Biochemist: The target is the cobalamin biosynthesis protein CbiX from a Pseudomonadota bacterium.

Target sequence: MDALLLVAHGSRHPGSSDEIRALAAKIAQTPGHQFDWVDYAFLEITEPSISEGVLGCVRKGAKHITVLPYFLATGRHVNVDIPTELEKARQEYPQVRITSTPYLGAAKEIPDILARLSQEAT

Starting minibinder: QYQEVYVPIFARRRFSRRALRRARRLLRRAAREYRGRFRAREVFYVPKYNLFMAVLEVPAEEVVSEEAQEEIQRIRRELARLLRRVR

Modelled complex:
Amino acid sequence: MDALLLVAHGSRHPGSSDEIRALAAKIAQTPGHQFDWVDYAFLEITEPSISEGVLGCVRKGAKHITVLPYFLATGRHVNVDIPTELEKARQEYPQVRITSTPYLGAAKEIPDILARLSQEAT
Amino acid sequence: QYQEVYVPIFARRRFSRRALRRARRLLRRAAREYRGRFRAREVFYVPKYNLFMAVLEVPAEEVVSEEAQEEIQRIRRELARLLRRVR
């Protein structure tokens, strides 16, 4: 069983967190991806934490968890905090393979997405 | 064409500059051993987590391959063994 775990920063604003939850649900409904389970977690402030999100995937029977950092820019959270939390999880669940994608902002499609969004104002 | 890969190694001992220097040397040697395809970029200490962070540059087309991921984990294990021993 393969899980995707979308990881965002976390926010005190419920609307921001709700958007991440809705995005995970929408990804789960999108045809063509290879994941049996799609979930979310937050680095700070908001539940579930990364540790809780990983546990949730393990409880669903995940043998492989792919983590996708939902960040538009690089920085300490992407380069240090998330890799550290994932290494903690690897040590806690050595039977589960945990890998990470590049963060969202590093995707080659981002410039195209921005160009399309700019057309909505024109 | 290269992607940075951040590899955390939890410290078993308090930080020392000697441990950091030894880790940097090991990373440079180990990166060259994988057919010269990896580049050692940096090792730094992260006090918040009491860990050393090793940074590799890996060809973007290789970063998803199982062979490259296995080699990254071999390097992590070597660094972990070194850092358990250095005072």

Structural biologist: Every structure and every judgment about binding here comes from computation rather than measurement.

Biochemist: The first mutant changes the binder's glutamine 3 to tyrosine and glutamine 69 to glutamate. What happens?

Structural biologist: Gln3, on the first strand, only grazes target Pro102, and Gln69, on the second helix, has no consistent partner. The pair is predicted to stabilize the complex, and both changes carry forward. Tyr3 now rests against Pro102, and Glu69 against target Thr99. Aromatic rings pair well with proline, though either change could account for the gain.

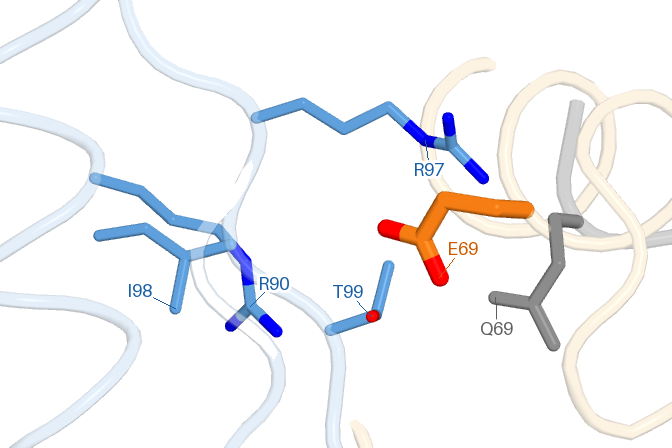
Glutamine 69 to glutamate, with the old side chain gray, the new one orange, and target Arg90, Arg97, Ile98 and Thr99 blue. Only one of the repeated predictions is pictured each time, with dashes for its possible hydrogen bonds; the text counts only contacts that most of the models share.

Biochemist: What about proline 8 to isoleucine, phenylalanine 44 to arginine, and glutamates 66 and 69 to aspartate?

Structural biologist: Pro8, on the first strand, nestles against target Pro83, Thr84 and Glu87. Phe44, on the second, covers target Val80, while the helical glutamates touch target Arg97 and Thr99. This mutant scores below the best design so far and is dropped. It docks differently, with Ile8 on target Ala25, and Arg44 and Asp69 forming salt bridges to target Asp18 and Lys60, respectively. Losing the original nonpolar fit may prompt the move.

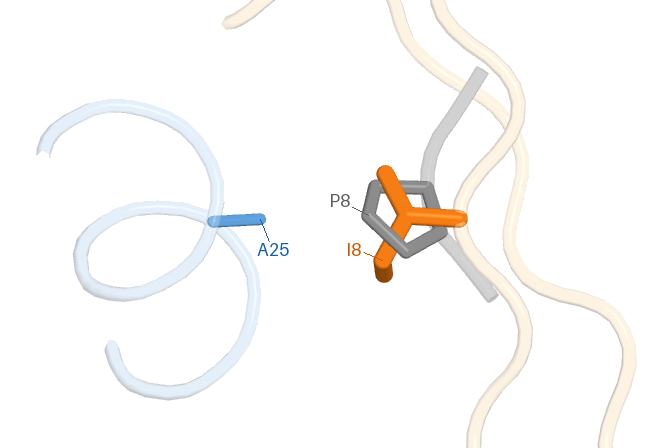
Proline 8 to isoleucine beside target Ala25, with the old binder superimposed on the new pose.

Biochemist: And phenylalanine 10 to tyrosine, glutamate 69 to leucine, glutamine 73 to arginine and arginine 76 to tyrosine?

Structural biologist: Phe10, on the first strand, lies across target Thr84, Glu87, Lys88 and Gln91. Along the second helix, Glu69 touches target Thr99, Gln73 brushes target Glu87 and Arg90, and Arg76 forms a salt bridge with Glu87. The mutant underperforms badly in silico, yielding no reliable arrangement to inspect. Removing that bridge or adding a hydroxyl to a close-fitting ring could contribute.

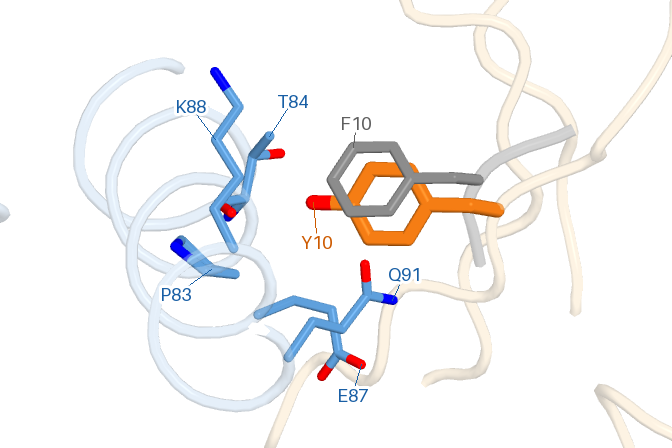
Phenylalanine 10 to tyrosine, overlaid on the earlier pose, near target Thr84, Glu87, Lys88 and Gln91.

Biochemist: How does phenylalanine 10 to serine fare alongside serine 65 to tyrosine?

Structural biologist: Phe10 has that broad footprint on the target helix, whereas Ser65 sits in a loop without a lasting contact. The pair scores far below the best design so far. The binder cannot be placed with confidence, but I suspect serine is too small and polar to replace the ring. The loop change may also matter.

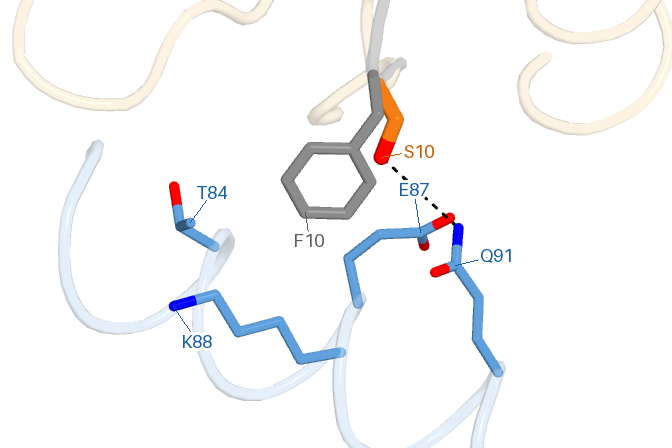
Phenylalanine 10 to serine, with target Thr84, Glu87, Lys88 and Gln91.

Biochemist: Suppose the changes are tyrosine 3 to phenylalanine and glutamine 73 to glutamate.

Structural biologist: Tyr3 leans on target Pro102, and Gln73 skims target Glu87 and Arg90. The prediction is essentially unchanged, so neither change is kept. Phe3 preserves the proline contact, suggesting that the hydroxyl is dispensable, and Glu73 finds no regular partner.

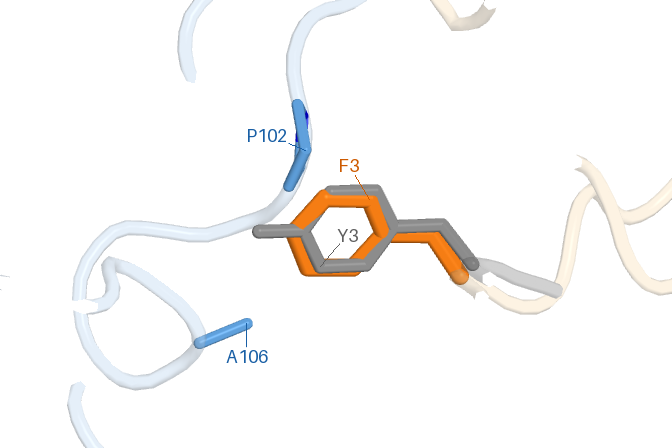
Tyrosine 3 to phenylalanine, near target Pro102 and Ala106.

Biochemist: What does arginine 41 to alanine do alone?

Structural biologist: Arg41, on the second strand, makes no persistent contact with the target. Replacing it is predicted to destabilize the complex, so arginine stays. Alanine makes none either, and the contacts leave this result unexplained.

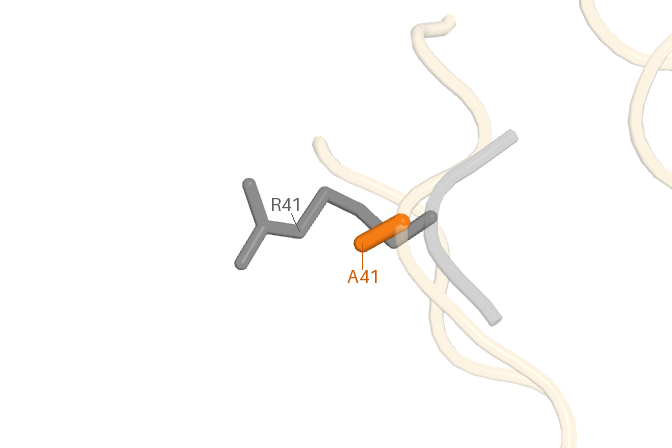
Arginine 41 to alanine, with no target residue near enough to show.

Biochemist: How about methionine 53 to arginine with glutamine 73 to alanine?

Structural biologist: Met53, on the third strand, touches target Val80, and Gln73 lies at the fringe of target Glu87 and Arg90. This mutant scores far below the best design so far and has no dependable docking. A long, charged arginine probably suits the nonpolar valine poorly, although its effect is not separated from the alanine's.

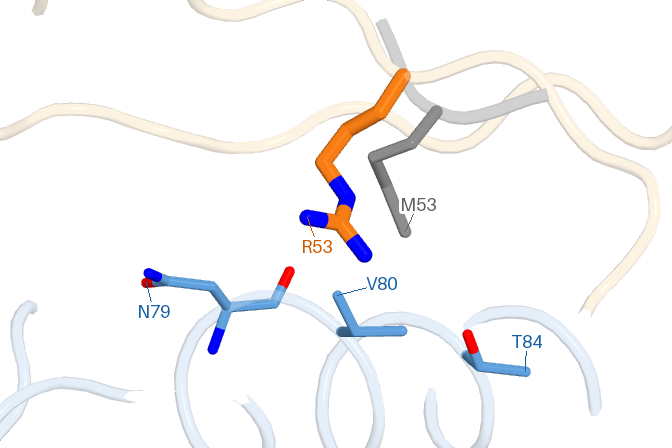
Methionine 53 to arginine, overlaid on the earlier pose, with target Asn79, Val80 and Thr84.

Biochemist: Take alanine 40 to glycine, leucine 51 to proline, serine 65 to arginine and leucine 82 to valine. What follows?

Structural biologist: Of these, only Leu51, on the third strand, consistently touches the target, at Thr84. Together the changes are predicted to destabilize the complex severely, and the binder's placement becomes uncertain. Proline lacks the backbone hydrogen used in strand pairing, so it may disrupt the sheet, perhaps helped by a flexible glycine in the second strand.

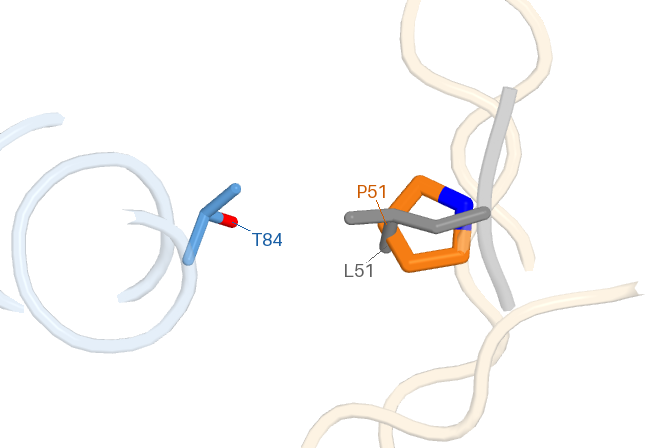
Leucine 51 to proline, overlaid on the earlier pose, beside target Thr84.

Biochemist: And alanine 31 to leucine, tyrosine 34 to leucine, leucine 51 to alanine and valine 64 to alanine?

Structural biologist: Again only Leu51 has a steady partner, target Thr84. Ala31 and Tyr34 belong to the first helix, and Val64 to a loop. This mutant outperforms the best design so far in silico, and all four changes are kept. None of the new residues engages the target, but binder Tyr49 regains packing against target Asp81 that disappeared in the first mutant. The benefit may be indirect, and Leu51's contact appears expendable.

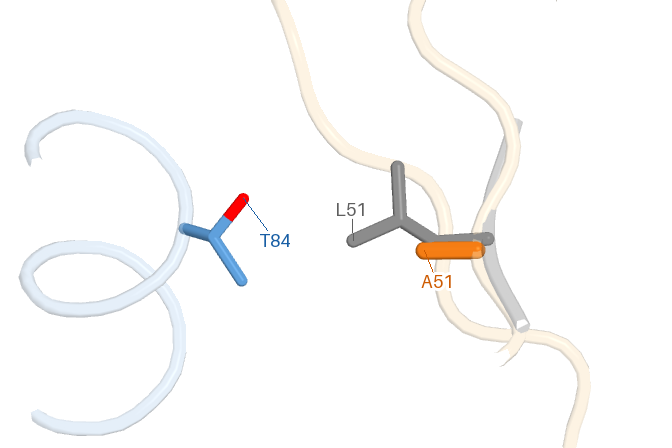
Leucine 51 to alanine, beside target Thr84.

Biochemist: What comes of phenylalanine 10 to tyrosine, arginine 12 to lysine, glutamate 66 to aspartate and glutamine 73 to tyrosine?

Structural biologist: Phe10 still spans the target helix, and the loop residue Arg12 hydrogen-bonds to target Gln91. Glu66 meets target Arg97, while Gln73 just reaches target Glu87 and Arg90. The combination scores far below the best design so far, with no trustworthy binding geometry. Tyrosine at position 10 is again a suspect, though shortening the side chains at 12 and 66 could also cost contacts.

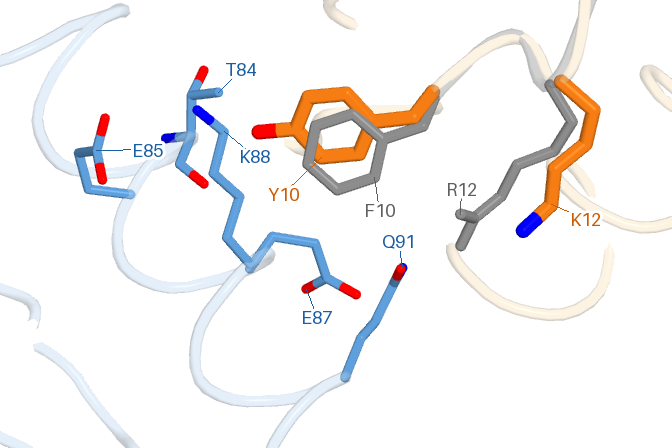
Phenylalanine 10 to tyrosine and arginine 12 to lysine, overlaid on the earlier pose, near target Thr84, Glu87, Lys88 and Gln91.

Biochemist: What about methionine 53 to histidine by itself?

Structural biologist: By now Met53 makes only glancing contact with target Asn79, Val80, Pro83 and Thr84. Histidine scores about level with it and is not adopted. The ring sits against Val80 and hydrogen-bonds to Thr84. That bond may merely repay the cost of taking polar groups out of water.

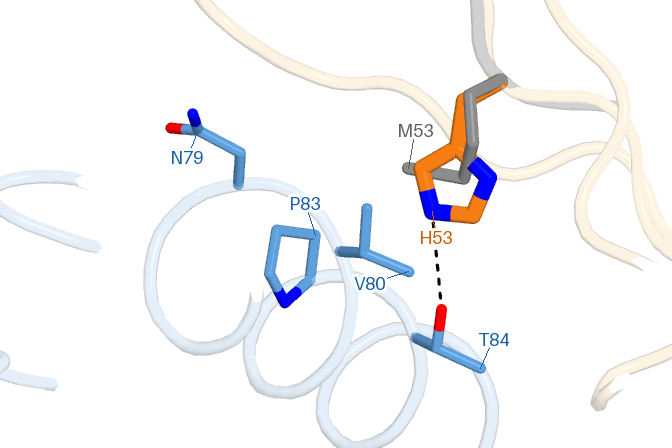
Methionine 53 to histidine, with target Asn79, Val80, Pro83 and Thr84.

Biochemist: And proline 8 to aspartate with phenylalanine 10 to lysine?

Structural biologist: Between them, Pro8 and Phe10 cover target Pro83, Thr84, Glu87, Lys88 and Gln91. The mutant underperforms by a wide margin in silico, and no convincing pose emerges. Although this patch includes charged residues, their side chains also offer hydrocarbon surface, which probably favors nonpolar rings over added charges.

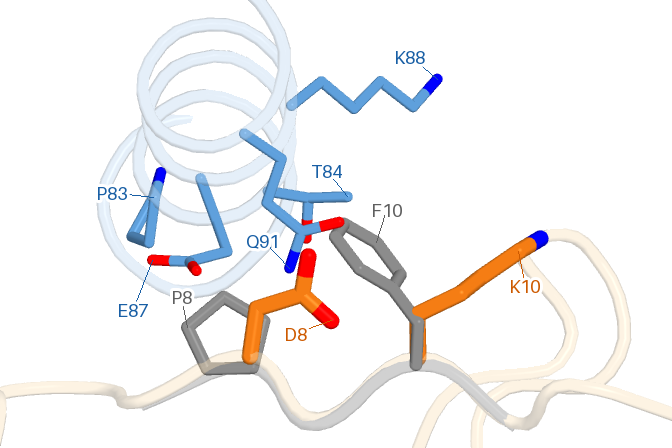
Proline 8 to aspartate and phenylalanine 10 to lysine, overlaid on the earlier pose, with target Pro83, Thr84, Glu87, Lys88 and Gln91.

Biochemist: How do tyrosine 3 to glutamate and phenylalanine 44 to valine compare?

Structural biologist: Tyr3 lies against target Pro102, and Phe44 against target Val80. These changes are predicted to destabilize the complex and are discarded. Neither replacement maintains its contact. Glutamate is likely a poor match for proline and valine too short, but their shares of the loss are unknown.

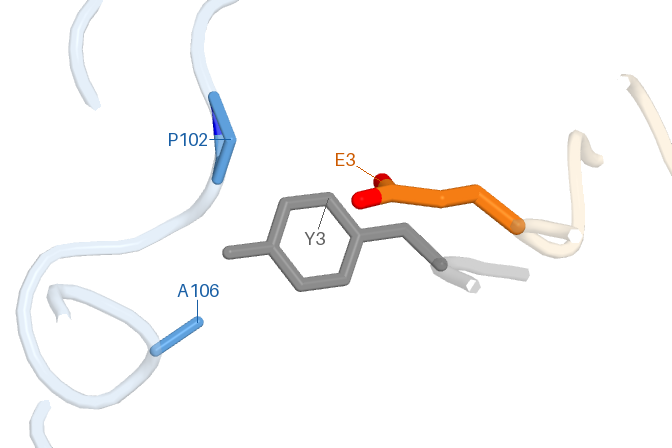
Tyrosine 3 to glutamate, near target Pro102 and Ala106.

Biochemist: What happens with glutamate 69 to arginine?

Structural biologist: Glu69 currently forms a salt bridge with target Arg97 and touches target Thr99. The reversal scores below the best design so far, so glutamate remains. Arg69 presses against Arg97, bringing like charges together, and binder Glu66 loses its contact with that residue. Repulsion replacing attraction is the likely cause.

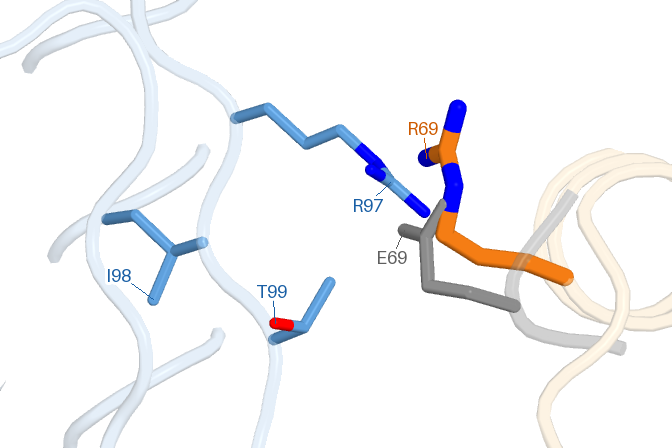
Glutamate 69 to arginine, with target Arg97, Ile98 and Thr99.

Biochemist: And alanine 68 to glycine?

Structural biologist: Ala68 sits in the second helix with no regular target partner. Glycine outperforms it in silico and carries forward. Gly68 has no partner either, but neighboring Glu69 switches its salt bridge from target Arg97 to Arg90. Glycine usually weakens helices, yet here its flexibility may allow a useful adjustment.

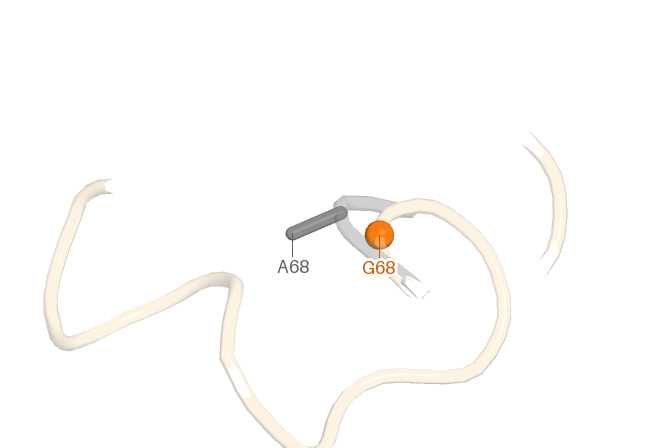
Alanine 68 to glycine, with no target residue close enough to draw.

Biochemist: What does alanine 19 to asparagine do?

Structural biologist: Ala19, on the first helix, does not engage the target. The mutant scores on a par with the best design so far, so alanine stays. Asn19 also lacks a lasting contact, and binder Glu66 gains a salt bridge to target Arg97 without evident benefit.

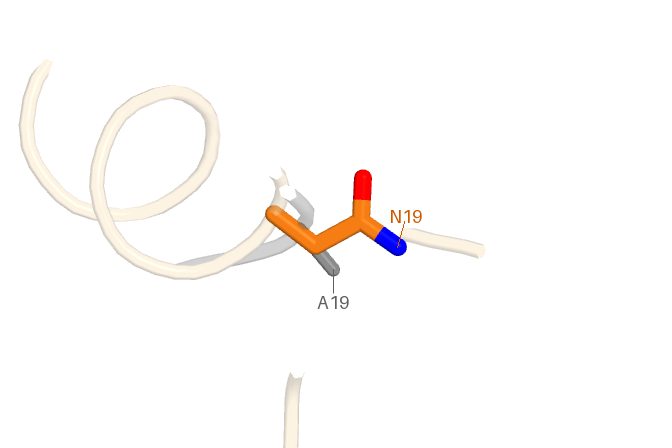
Alanine 19 to asparagine, with no target residue within drawing range.

Biochemist: Which design is best overall?

Structural biologist: It combines Tyr3, Leu31, Leu34, Ala51, Ala64, Gly68 and Glu69, and it scores far above the start, with a confidently predicted interface.

Its sequence is: QYYEVYVPIFARRRFSRRALRRARRLLRRALRELRGRFRAREVFYVPKYNAFMAVLEVPAEEVASEEGEEEIQRIRRELARLLRRVR

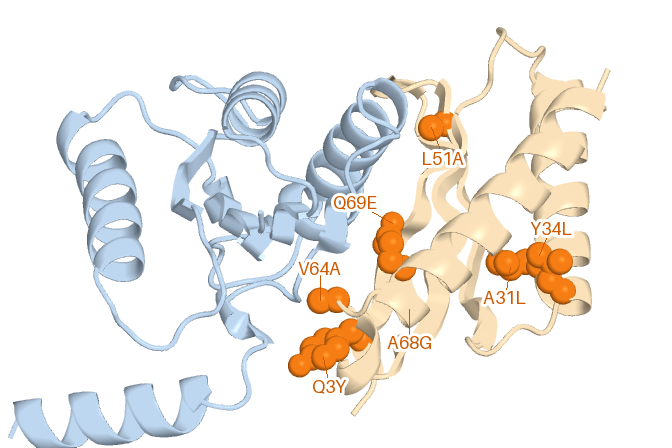
The whole final complex, with the target pale blue, the binder pale orange, and side chains that differ from the start as orange spheres.

Biochemist: So what does this target want from a binder?

Structural biologist: The predictions favor a largely nonpolar sheet face against the target helix from Asn79 to Gln91. Binder Pro8 and Phe10 cover the region around target Thr84 and Glu87, while binder Phe44, Val46 and Tyr49 gather around target Val80, and binder Tyr6 meets target Asn79. An aromatic ring at binder position 3 suits target Pro102, which binder Val63 also touches.

Polar partners surround that core. Binder Lys48 and Tyr49 pair with target Asp81, binder Gln73 and Arg76 with target Glu87, and binder Arg12 with target Gln91. Glutamates at binder positions 66 and 69 complement target Arg97 and Arg90. The models also prefer arginine at 41 and glycine at 68 over alanine, despite their lack of direct contacts.

The predictions argue against arginine at binder position 69. Less certainly, because these changes come with others, they disfavor proline at 51, arginine at 53, losing the rings at 3 and 44, and replacing Pro8 or Phe10, even when Phe10 only becomes tyrosine.